The target is an SRPBCC family protein from Miniimonas, possibly a single domain of it.

Target sequence: MTTVRIRLRFPIACPPEVAWRALHSPRVAGSLYAPVVVLTPADPDAALPPAWRPGDSLEVTARILGVVPFGRSVIRVRRAHVTHDGVTHPVFVDAGSPVSGPLALLTSWDHRMWVEPGDSGRAVGGAASTGQAEGAIWNDRLTVGGWAAWLLGPGLWVAWQVRGWRLRRLARTWPDQPDLAAG

Starting binder, a 68-residue minibinder: QFDYGDYFDPEFYGNYDDDFDADQDDSDPDVIVLDPPEELFSDDADDDEDFATALSKILAAFYEKFLA

Folding the sequences together gives this model.
């Protein structure tokens, strides 16, 4: 049994509460993958919810560049908590499973994301200003298991670097989007 | 536990939460951990970098990490 973990941790120019809302947005998730991978509900009558809730489950079809079928997966939203430096944060978990295509060779799929206040988290007024104003730290972990994990891991690693790069750039636009703004 | 959970129904989640320690979780010797290229996500990384440059860095790191 092989288990591979791809992990990313980086600052984003987005308040943590806004980033947490963005995490729960299927629209935002789509923007991180498109146009390289396009995810659509497998059932043409199904609709994406306005926000993911733990317990939600949805089968999607993945297409490379929107045209080449790559397989189907079930997204299963769950909740966890992480402790880092004595502080506990809520965690968004996609504990789904690929059901067809190359990724279905994996026996486990666990994708965890959470946000933390930035190192300097902008203090209003007189606090230190050495960090990002209204910033957060994005944490992203994909853990996959099975025989194919060592085979598929390098490709997933590339995909996650691209996703993380896009995410860091898109995050600075999230505070201005009405469905993500705090309050 | 309250701060970021506006989208959650606490009653639905009470029996399904997992807890983990981020540092301990990464210490498992049975897990192969793959980290990003340092220059891509550092605190001072260029946020205006174009995709082609970023992809080149990613592919160079891929070669060094998996093929070299």

Both the structures and the changes in binding described here were computed, not measured in a laboratory.

The first candidate carried four swaps: D19T and D25E near the binder's first strand and helix, L40F in the loop after its second strand, and K65Q in its last helix. Together they were predicted to strengthen binding, and the candidate became the reference. T19 now rested against the target's H81, which D19 had only grazed. E25 kept the salt bridges of D25 to the target's R5 and R141 and also packed on R5, perhaps because its side chain is longer. F40 stayed on the target's W165, as L40 had, while Q65 lost most of K65's contact with W157. The four effects cannot be separated.

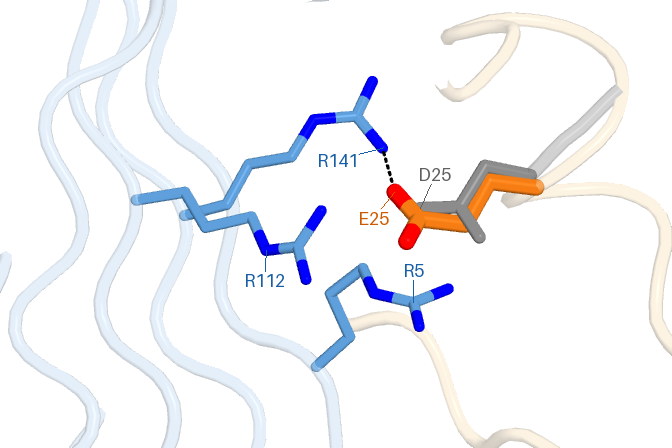
Close-up of D25E, with the old side chain in gray, the new one in orange and the target's R5, R112 and R141 in blue. Throughout, dashed lines are the polar contacts of just the one model drawn; some don't hold up in repeat predictions, and the text doesn't count them.

The second candidate combined V33Q in the binder's second strand, F40T in the loop and F66Y near the end of the last helix. The predicted effect was negative, and the reference stayed in place. Q33 did well by itself, packing on the target's R5 and R7 and hydrogen bonding to R7, where V33 had only packed on R7. But T40 lost hold of W165, and Y66 gave up the packing of F66 on P154 and most of that on W157. The likeliest reason is the lost hydrophobic contact, though no single swap can be blamed.

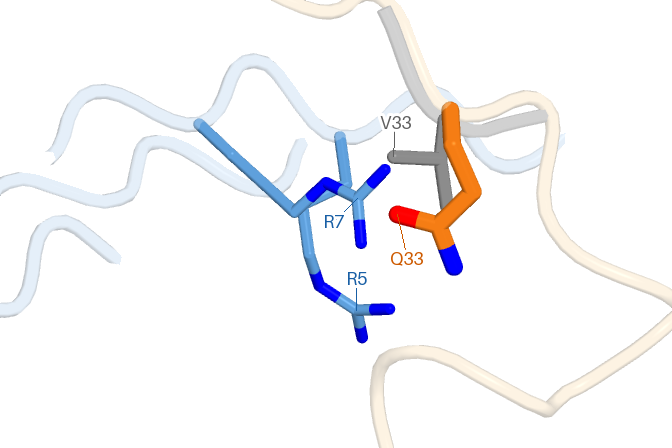
Close-up of V33Q beside the target's R5 and R7.

Next came a candidate with I32E in the second strand, D35G just after it and F62Y in the last helix. It was predicted to weaken binding greatly, and it was set aside. In the reference, I32 paired backbone to backbone with the target's T3 and R5 and packed on V4, D35 held R7 through a salt bridge, and F62 lay on P154 and V158. The model could not place the altered binder reliably, so there are no new contacts to compare. One plausible factor is that E32 put a charge where a greasy side chain had met V4.

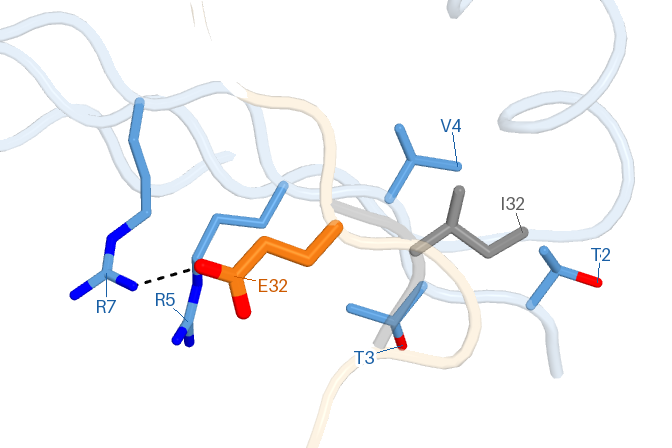
Close-up of I32E, with the target's T2, T3, V4, R5 and R7.

Another candidate brought together D23Y at the start of the first helix and Q65M and F66Y in the last. Binding was predicted to weaken, so the reference did not change. D23 sits near the target's D85, a pairing of like charges, yet Y23 found no lasting contact to replace it. M65 did pack on W157, but Y66 again lost P154 and most of W157. The backbone pairing of the binder's A22 with T83 disappeared too. The gain at position 65 evidently did not make up for the rest, and the contacts do not show which loss mattered most.

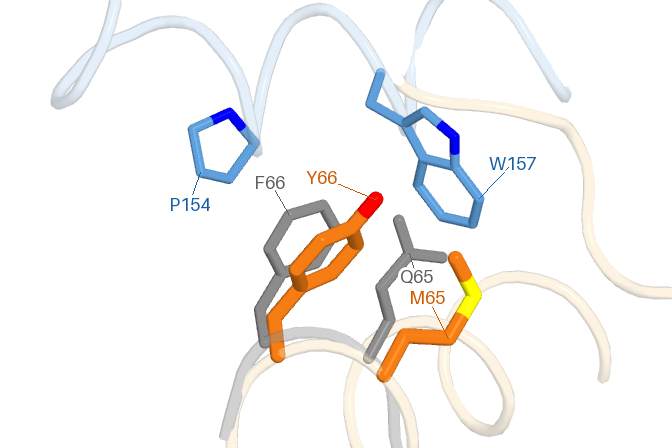
Close-up of F66Y and Q65M, with the target's P154 and W157.

Four conservative swaps followed in one candidate: E11D, T19S, E25D and D43E. The prediction was essentially unchanged, and the swaps were not kept. Residue 11 had no steady partner in either form. S19 touched H81 less than T19 had, and D25 kept its salt bridges to R5 and R141 but lost the packing on R5. E43 gave up D43's salt bridge to the target's R122, while the binder's D47 gained one to R172. Each swap preserved the charge or polarity of its position, which may be why the sum moved so little.

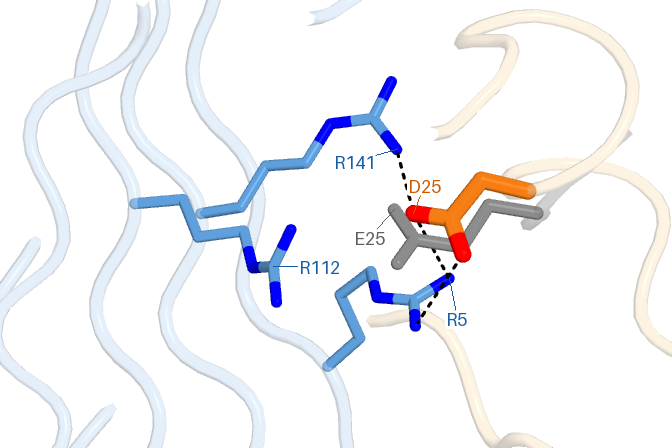
Close-up of E25D, with the target's R5, R112 and R141.

The following candidate held Y16L, E49L, F51P and F66L. Its predicted effect was strongly negative, and the reference was retained. Before the change, Y16 packed on the target's H81, E49 made a backbone hydrogen bond to R169, F51 packed on V162 and W165, and F66 covered P154 and W157. Afterward the binder had no trustworthy position on the target. Proline tends to disrupt helices, so F51P, which also removes an aromatic contact, is a reasonable suspect, but the other three swaps cannot be cleared.

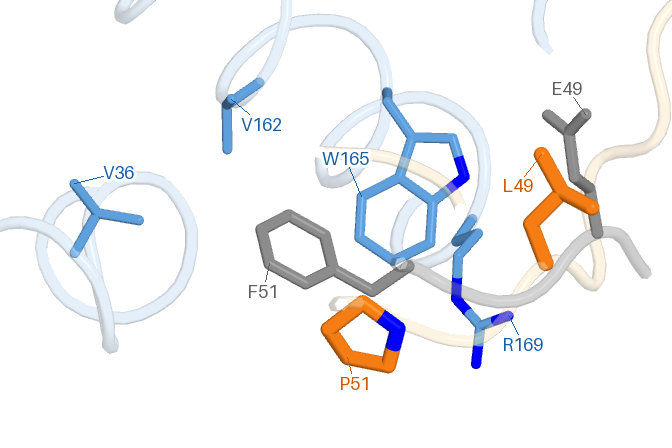
Close-up of E49L and F51P, with the target's V36, V162, W165 and R169.

A single swap, E49D, was tried in the loop leading into the last helix. It was predicted to weaken binding and was not carried forward. The backbone hydrogen bond from residue 49 to the target's R169 survived, so the direct contact does not explain the result. The changes lay elsewhere: F41 and S42 lost their backbone hydrogen bonds to R168, and D18 lost its salt bridge to R78. The shorter acid may have let the loop settle differently, but that is only a guess.

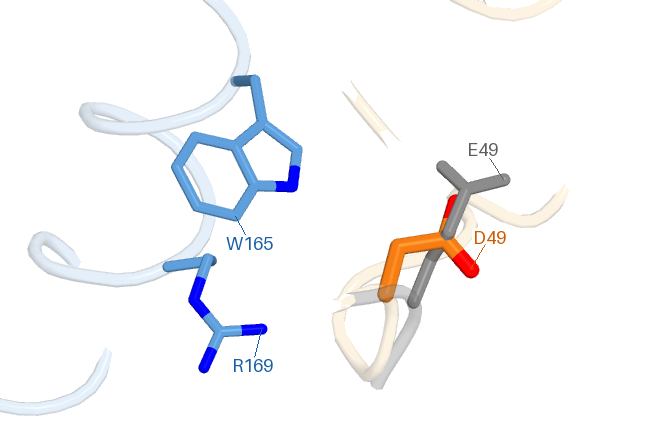
Close-up of E49D, with the target's W165 and R169.

The next candidate joined F12Y, L34E and P37R. Binding was predicted to weaken greatly, leaving the reference as it was. L34, in the second strand, had packed on the target's V4, I6 and W157 while its backbone paired with R5 and R7. P37 had lain against W157 and Q161, and F12 against R53. No reliable arrangement emerged for the new version. A charged side chain at position 34 would fit poorly among those hydrophobic neighbors, which probably contributed.

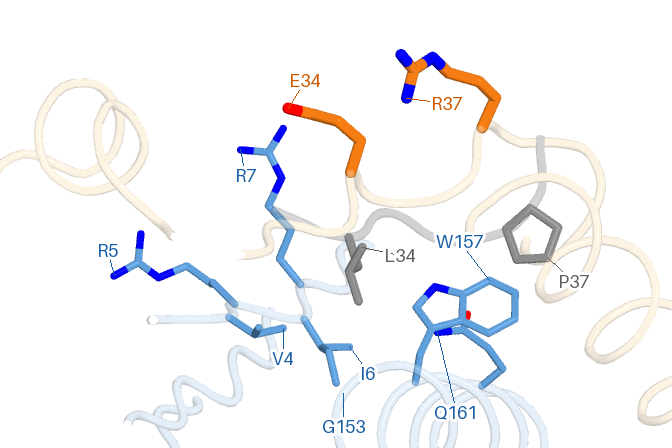
Close-up of L34E and P37R laid onto the earlier design's pose, with the target's V4, R5, I6, R7, G153, W157 and Q161.

D21E, A22R, F40D and D43M were then combined. The candidate was predicted to bind far more weakly, and it was dropped. The whole binder shifted on the target. E21 gained packing on V82, and M43 packed on P11, I12 and A13, but R22 lost the backbone pairing of A22 with T83, and D40 no longer reached W165. The binder's D18 also lost its backbone pairing with H81. Replacing small A22 with a long, charged side chain may have disturbed this strand edge, although four swaps made at once leave the cause open.

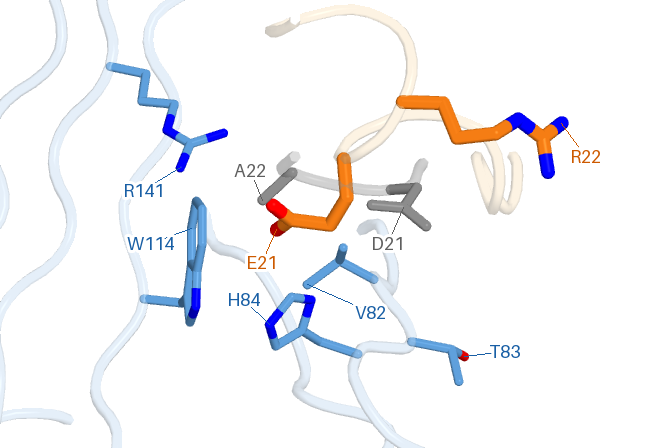
Close-up of A22R and D21E, with the old binder laid onto the new pose and the target's V82, T83, H84, W114 and R141.

Another candidate carried Y13M, E25K, F41M and I58A. The predicted effect was strongly negative, and the reference remained. K25 lost every contact E25 had made with the target's R5 and R141. M41 only brushed the target where F41 had packed on L8, F10, Q161, G164 and W165, and A58 kept just Q161 of the three residues I58 had covered. M13 did pack on R79 and H81. A positive charge at position 25 would be expected to repel the nearby arginines, one likely part of a broad loss.

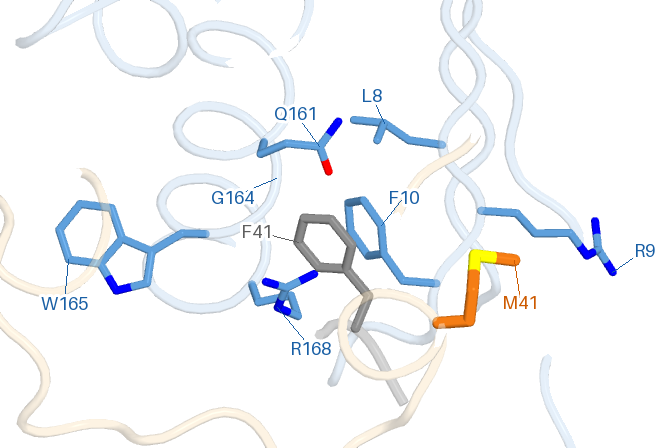
Close-up of F41M, with the target's L8, R9, F10, Q161, G164, W165 and R168.

Y13F was tested on its own, in the loop before the binder's first strand. Predicted binding stayed about level, and Y13 was kept. Y13 had packed on the target's P54, whereas F13 came only lightly near H81. Since losing that contact cost little, the tyrosine's hydroxyl and its packing on P54 both appear to matter little here.

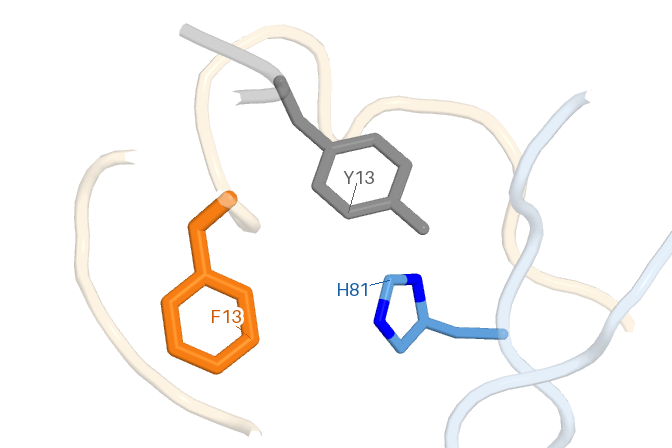
Close-up of Y13F, with the old binder laid onto the new pose and the target's H81.

Y13F returned in a candidate alongside E25R, F40W and F41Y. It was predicted to weaken binding greatly, and none of the swaps was adopted. F13 now packed on the target's W20, R79 and P90. R25, however, had no steady contact, and Y41 kept only F10 from the set F41 had covered. W40 moved from W165 to Q161 and R168. As with lysine, a positive side chain at position 25 faced arginines, a likely handicap, though the swaps in the loop may have hurt as well.

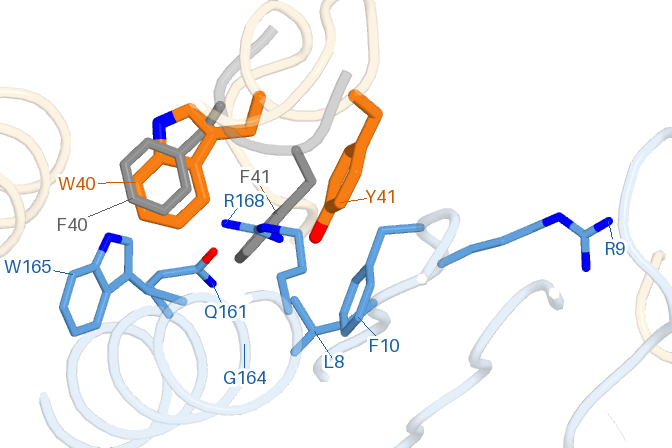
Close-up of F41Y and F40W, with the target's L8, R9, F10, Q161, G164, W165 and R168.

One swap in the last helix, A61M, made up the next candidate. It was predicted to weaken binding greatly, so A61 stayed. M61 packed on the target's W157, which A61 had only skimmed. Yet F40 lost W165, P37 lost Q161, and D35 lost its packing on R7. The longer side chain probably crowded a tight spot and displaced neighboring contacts, so its own new contact came at a price.

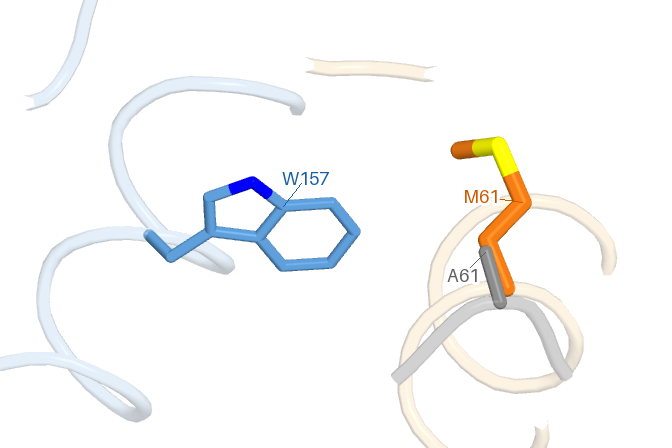
Close-up of A61M beside the target's W157.

E25Y, again a lone swap, replaced the acid at the start of the first helix. It was predicted to strengthen binding, and this version became the new reference. The salt bridges from E25 to the target's R5 and R141 were gone, but Y25 packed on R5, R112 and R141, hydrogen bonded to T143 and kept the backbone hydrogen bond to R5. An aromatic ring can lie well against arginine side chains, which may outweigh the lost charge pairing.

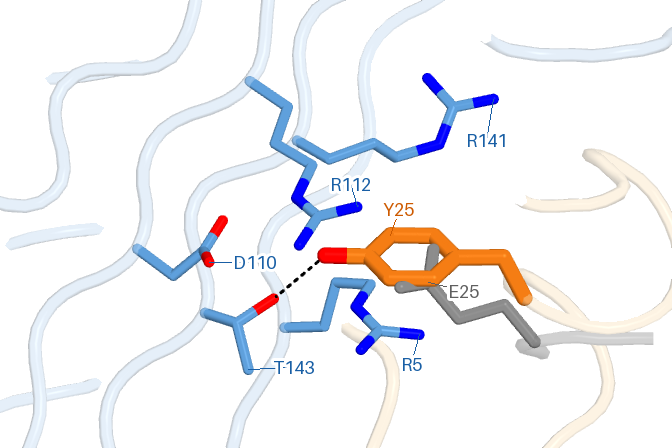
Close-up of E25Y, with the target's R5, D110, R112, R141 and T143.

On this new reference, a candidate combined D23N, L34T and F51L. Binding was predicted to weaken greatly, and the reference held. N23 removed the like charge near the target's D85 but only grazed H84. T34 kept its backbone pairing with R5 and R7, and its side chain added a hydrogen bond to the backbone of R5, yet the packing on V4 and W157 vanished. L51 held W165 but lost V162. Loss of hydrophobic contact is the likely theme, shared between positions 34 and 51 in unknown proportion.

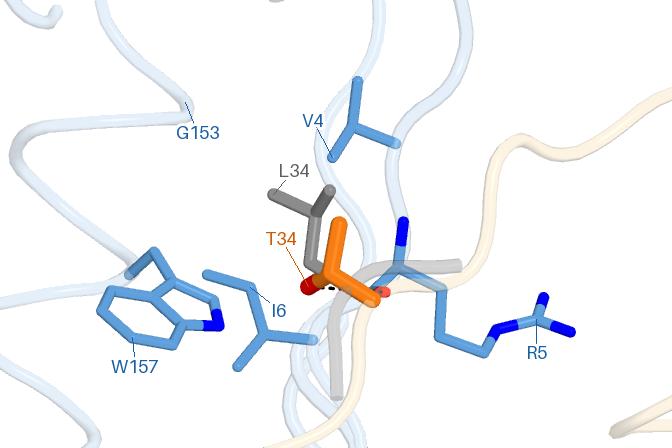
Close-up of L34T, with the target's V4, R5, I6, G153 and W157.

D47P was then tried alone, in the loop before the last helix. The predicted effect was negative, and D47 remained. D47 had formed salt bridges with the target's R168 and R172. P47 kept the backbone hydrogen bond to R169 but could offer no charge to those arginines. F40 and F41 also lost their packing on W165. Losing the acid is the simplest explanation.

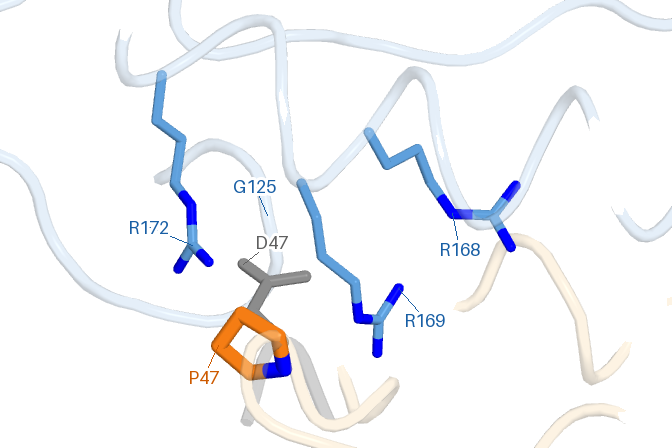
Close-up of D47P, with the target's G125, R168, R169 and R172.

The same D47P was next combined with F40L and S42G. This candidate was predicted to strengthen binding, and it became the reference. The salt bridges of D47 were lost here too, but P47 now made a backbone hydrogen bond to the target's R172, and D48 made one to R169. L40 gave up the packing on W165 and gained a backbone hydrogen bond to R168, while F41 kept W165 and added R168. Since D47P alone had been unfavorable, the difference must come from F40L, S42G or both. Glycine's flexibility may have helped the loop resettle, but the two were not tested apart.

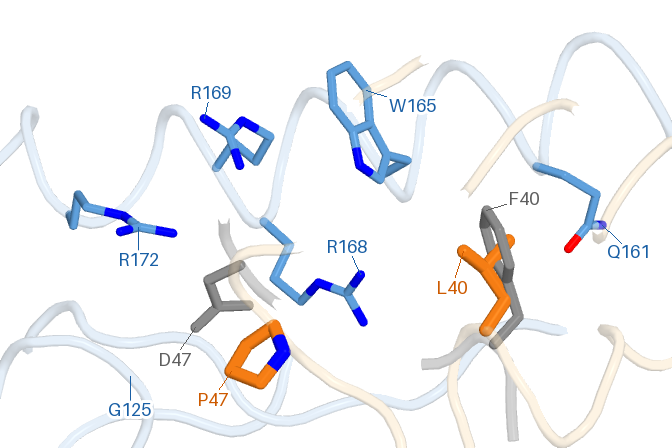
Close-up of D47P and F40L, with the target's G125, Q161, W165, R168, R169 and R172.

T19D, a single swap in the first strand, restored the residue of the starting binder. Predicted binding was about the same, and T19 was kept. D19 only skimmed the target's H81, where T19 had packed, and the neighboring D18 lost its salt bridge to R78 and its packing on A80. These losses hardly registered in the prediction, and the contacts do not show why.

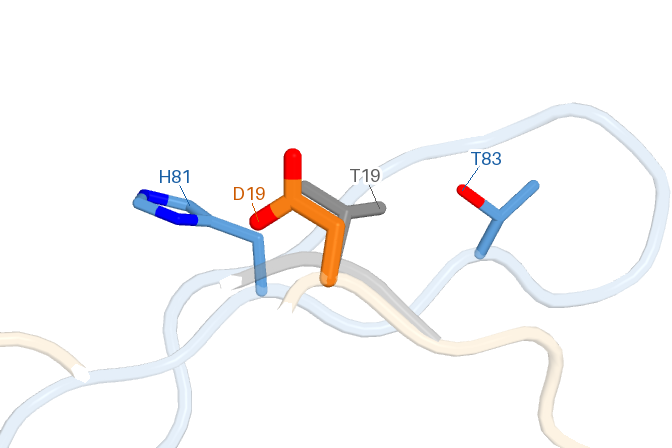
Close-up of T19D, with the target's H81 and T83.

The best design overall was therefore the one with F40L, S42G and D47P added to the E25Y version. It differs from the starting binder by D19T, D25Y, S42G, D47P and K65Q, position 40 having returned to leucine, and it is predicted to bind far more strongly. Whether it binds in reality is unknown.

Final sequence: QFDYGDYFDPEFYGNYDDTFDADQYDSDPDVIVLDPPEELFGDDADPDEDFATALSKILAAFYEQFLA

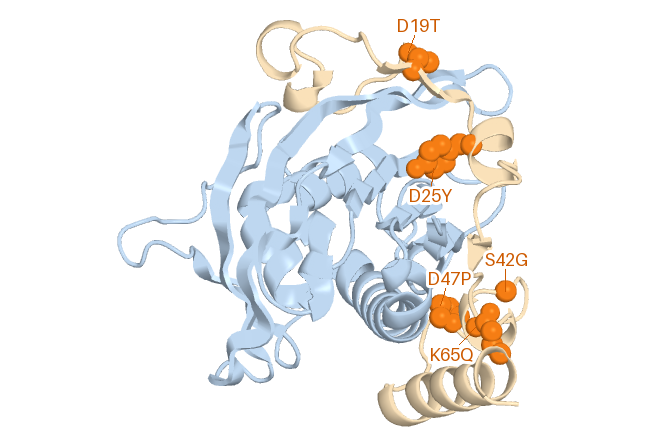
The whole final complex, with the target in pale blue, the binder in pale orange and the side chains that differ from the start as orange spheres.

What the predictions favor is a binder that meets this target in three ways. Along the target's strand edges, the binder's residues 18, 20 and 22 pair by backbone with H81 and T83, and 32 and 34 with T3, R5 and R7. Leucine at 34 also packs on V4 and W157, and candidates with a charged or a small polar residue there fared much worse, though always in company. Over the target's helices, F41, F51, I58, F62 and F66 cover a surface that includes P154, W157, V158, V162 and W165. Large hydrophobic side chains suit these positions, while A61 should stay small, as its lone swap to methionine showed.

The third need is to answer the target's many arginines. At position 25, tyrosine is favored over glutamate, and lysine and arginine appeared only in candidates that did far worse. Acids at 18, 26, 35, 48 and 49 form salt bridges in the final model, and at 49 glutamate is favored over the shorter aspartate. Position 47 depends on its surroundings: proline was unfavorable alone but acceptable with L40 and G42. Positions 13 and 19 tolerate change, at least for Y13F and T19D. What to avoid, then, is charge in the hydrophobic patch, positive charge near R5 and R141, proline within the last helix, and extra bulk where the fit is already close. The evidence on the proline and on the positive charge comes only from combined swaps, so those two cautions are the less certain ones.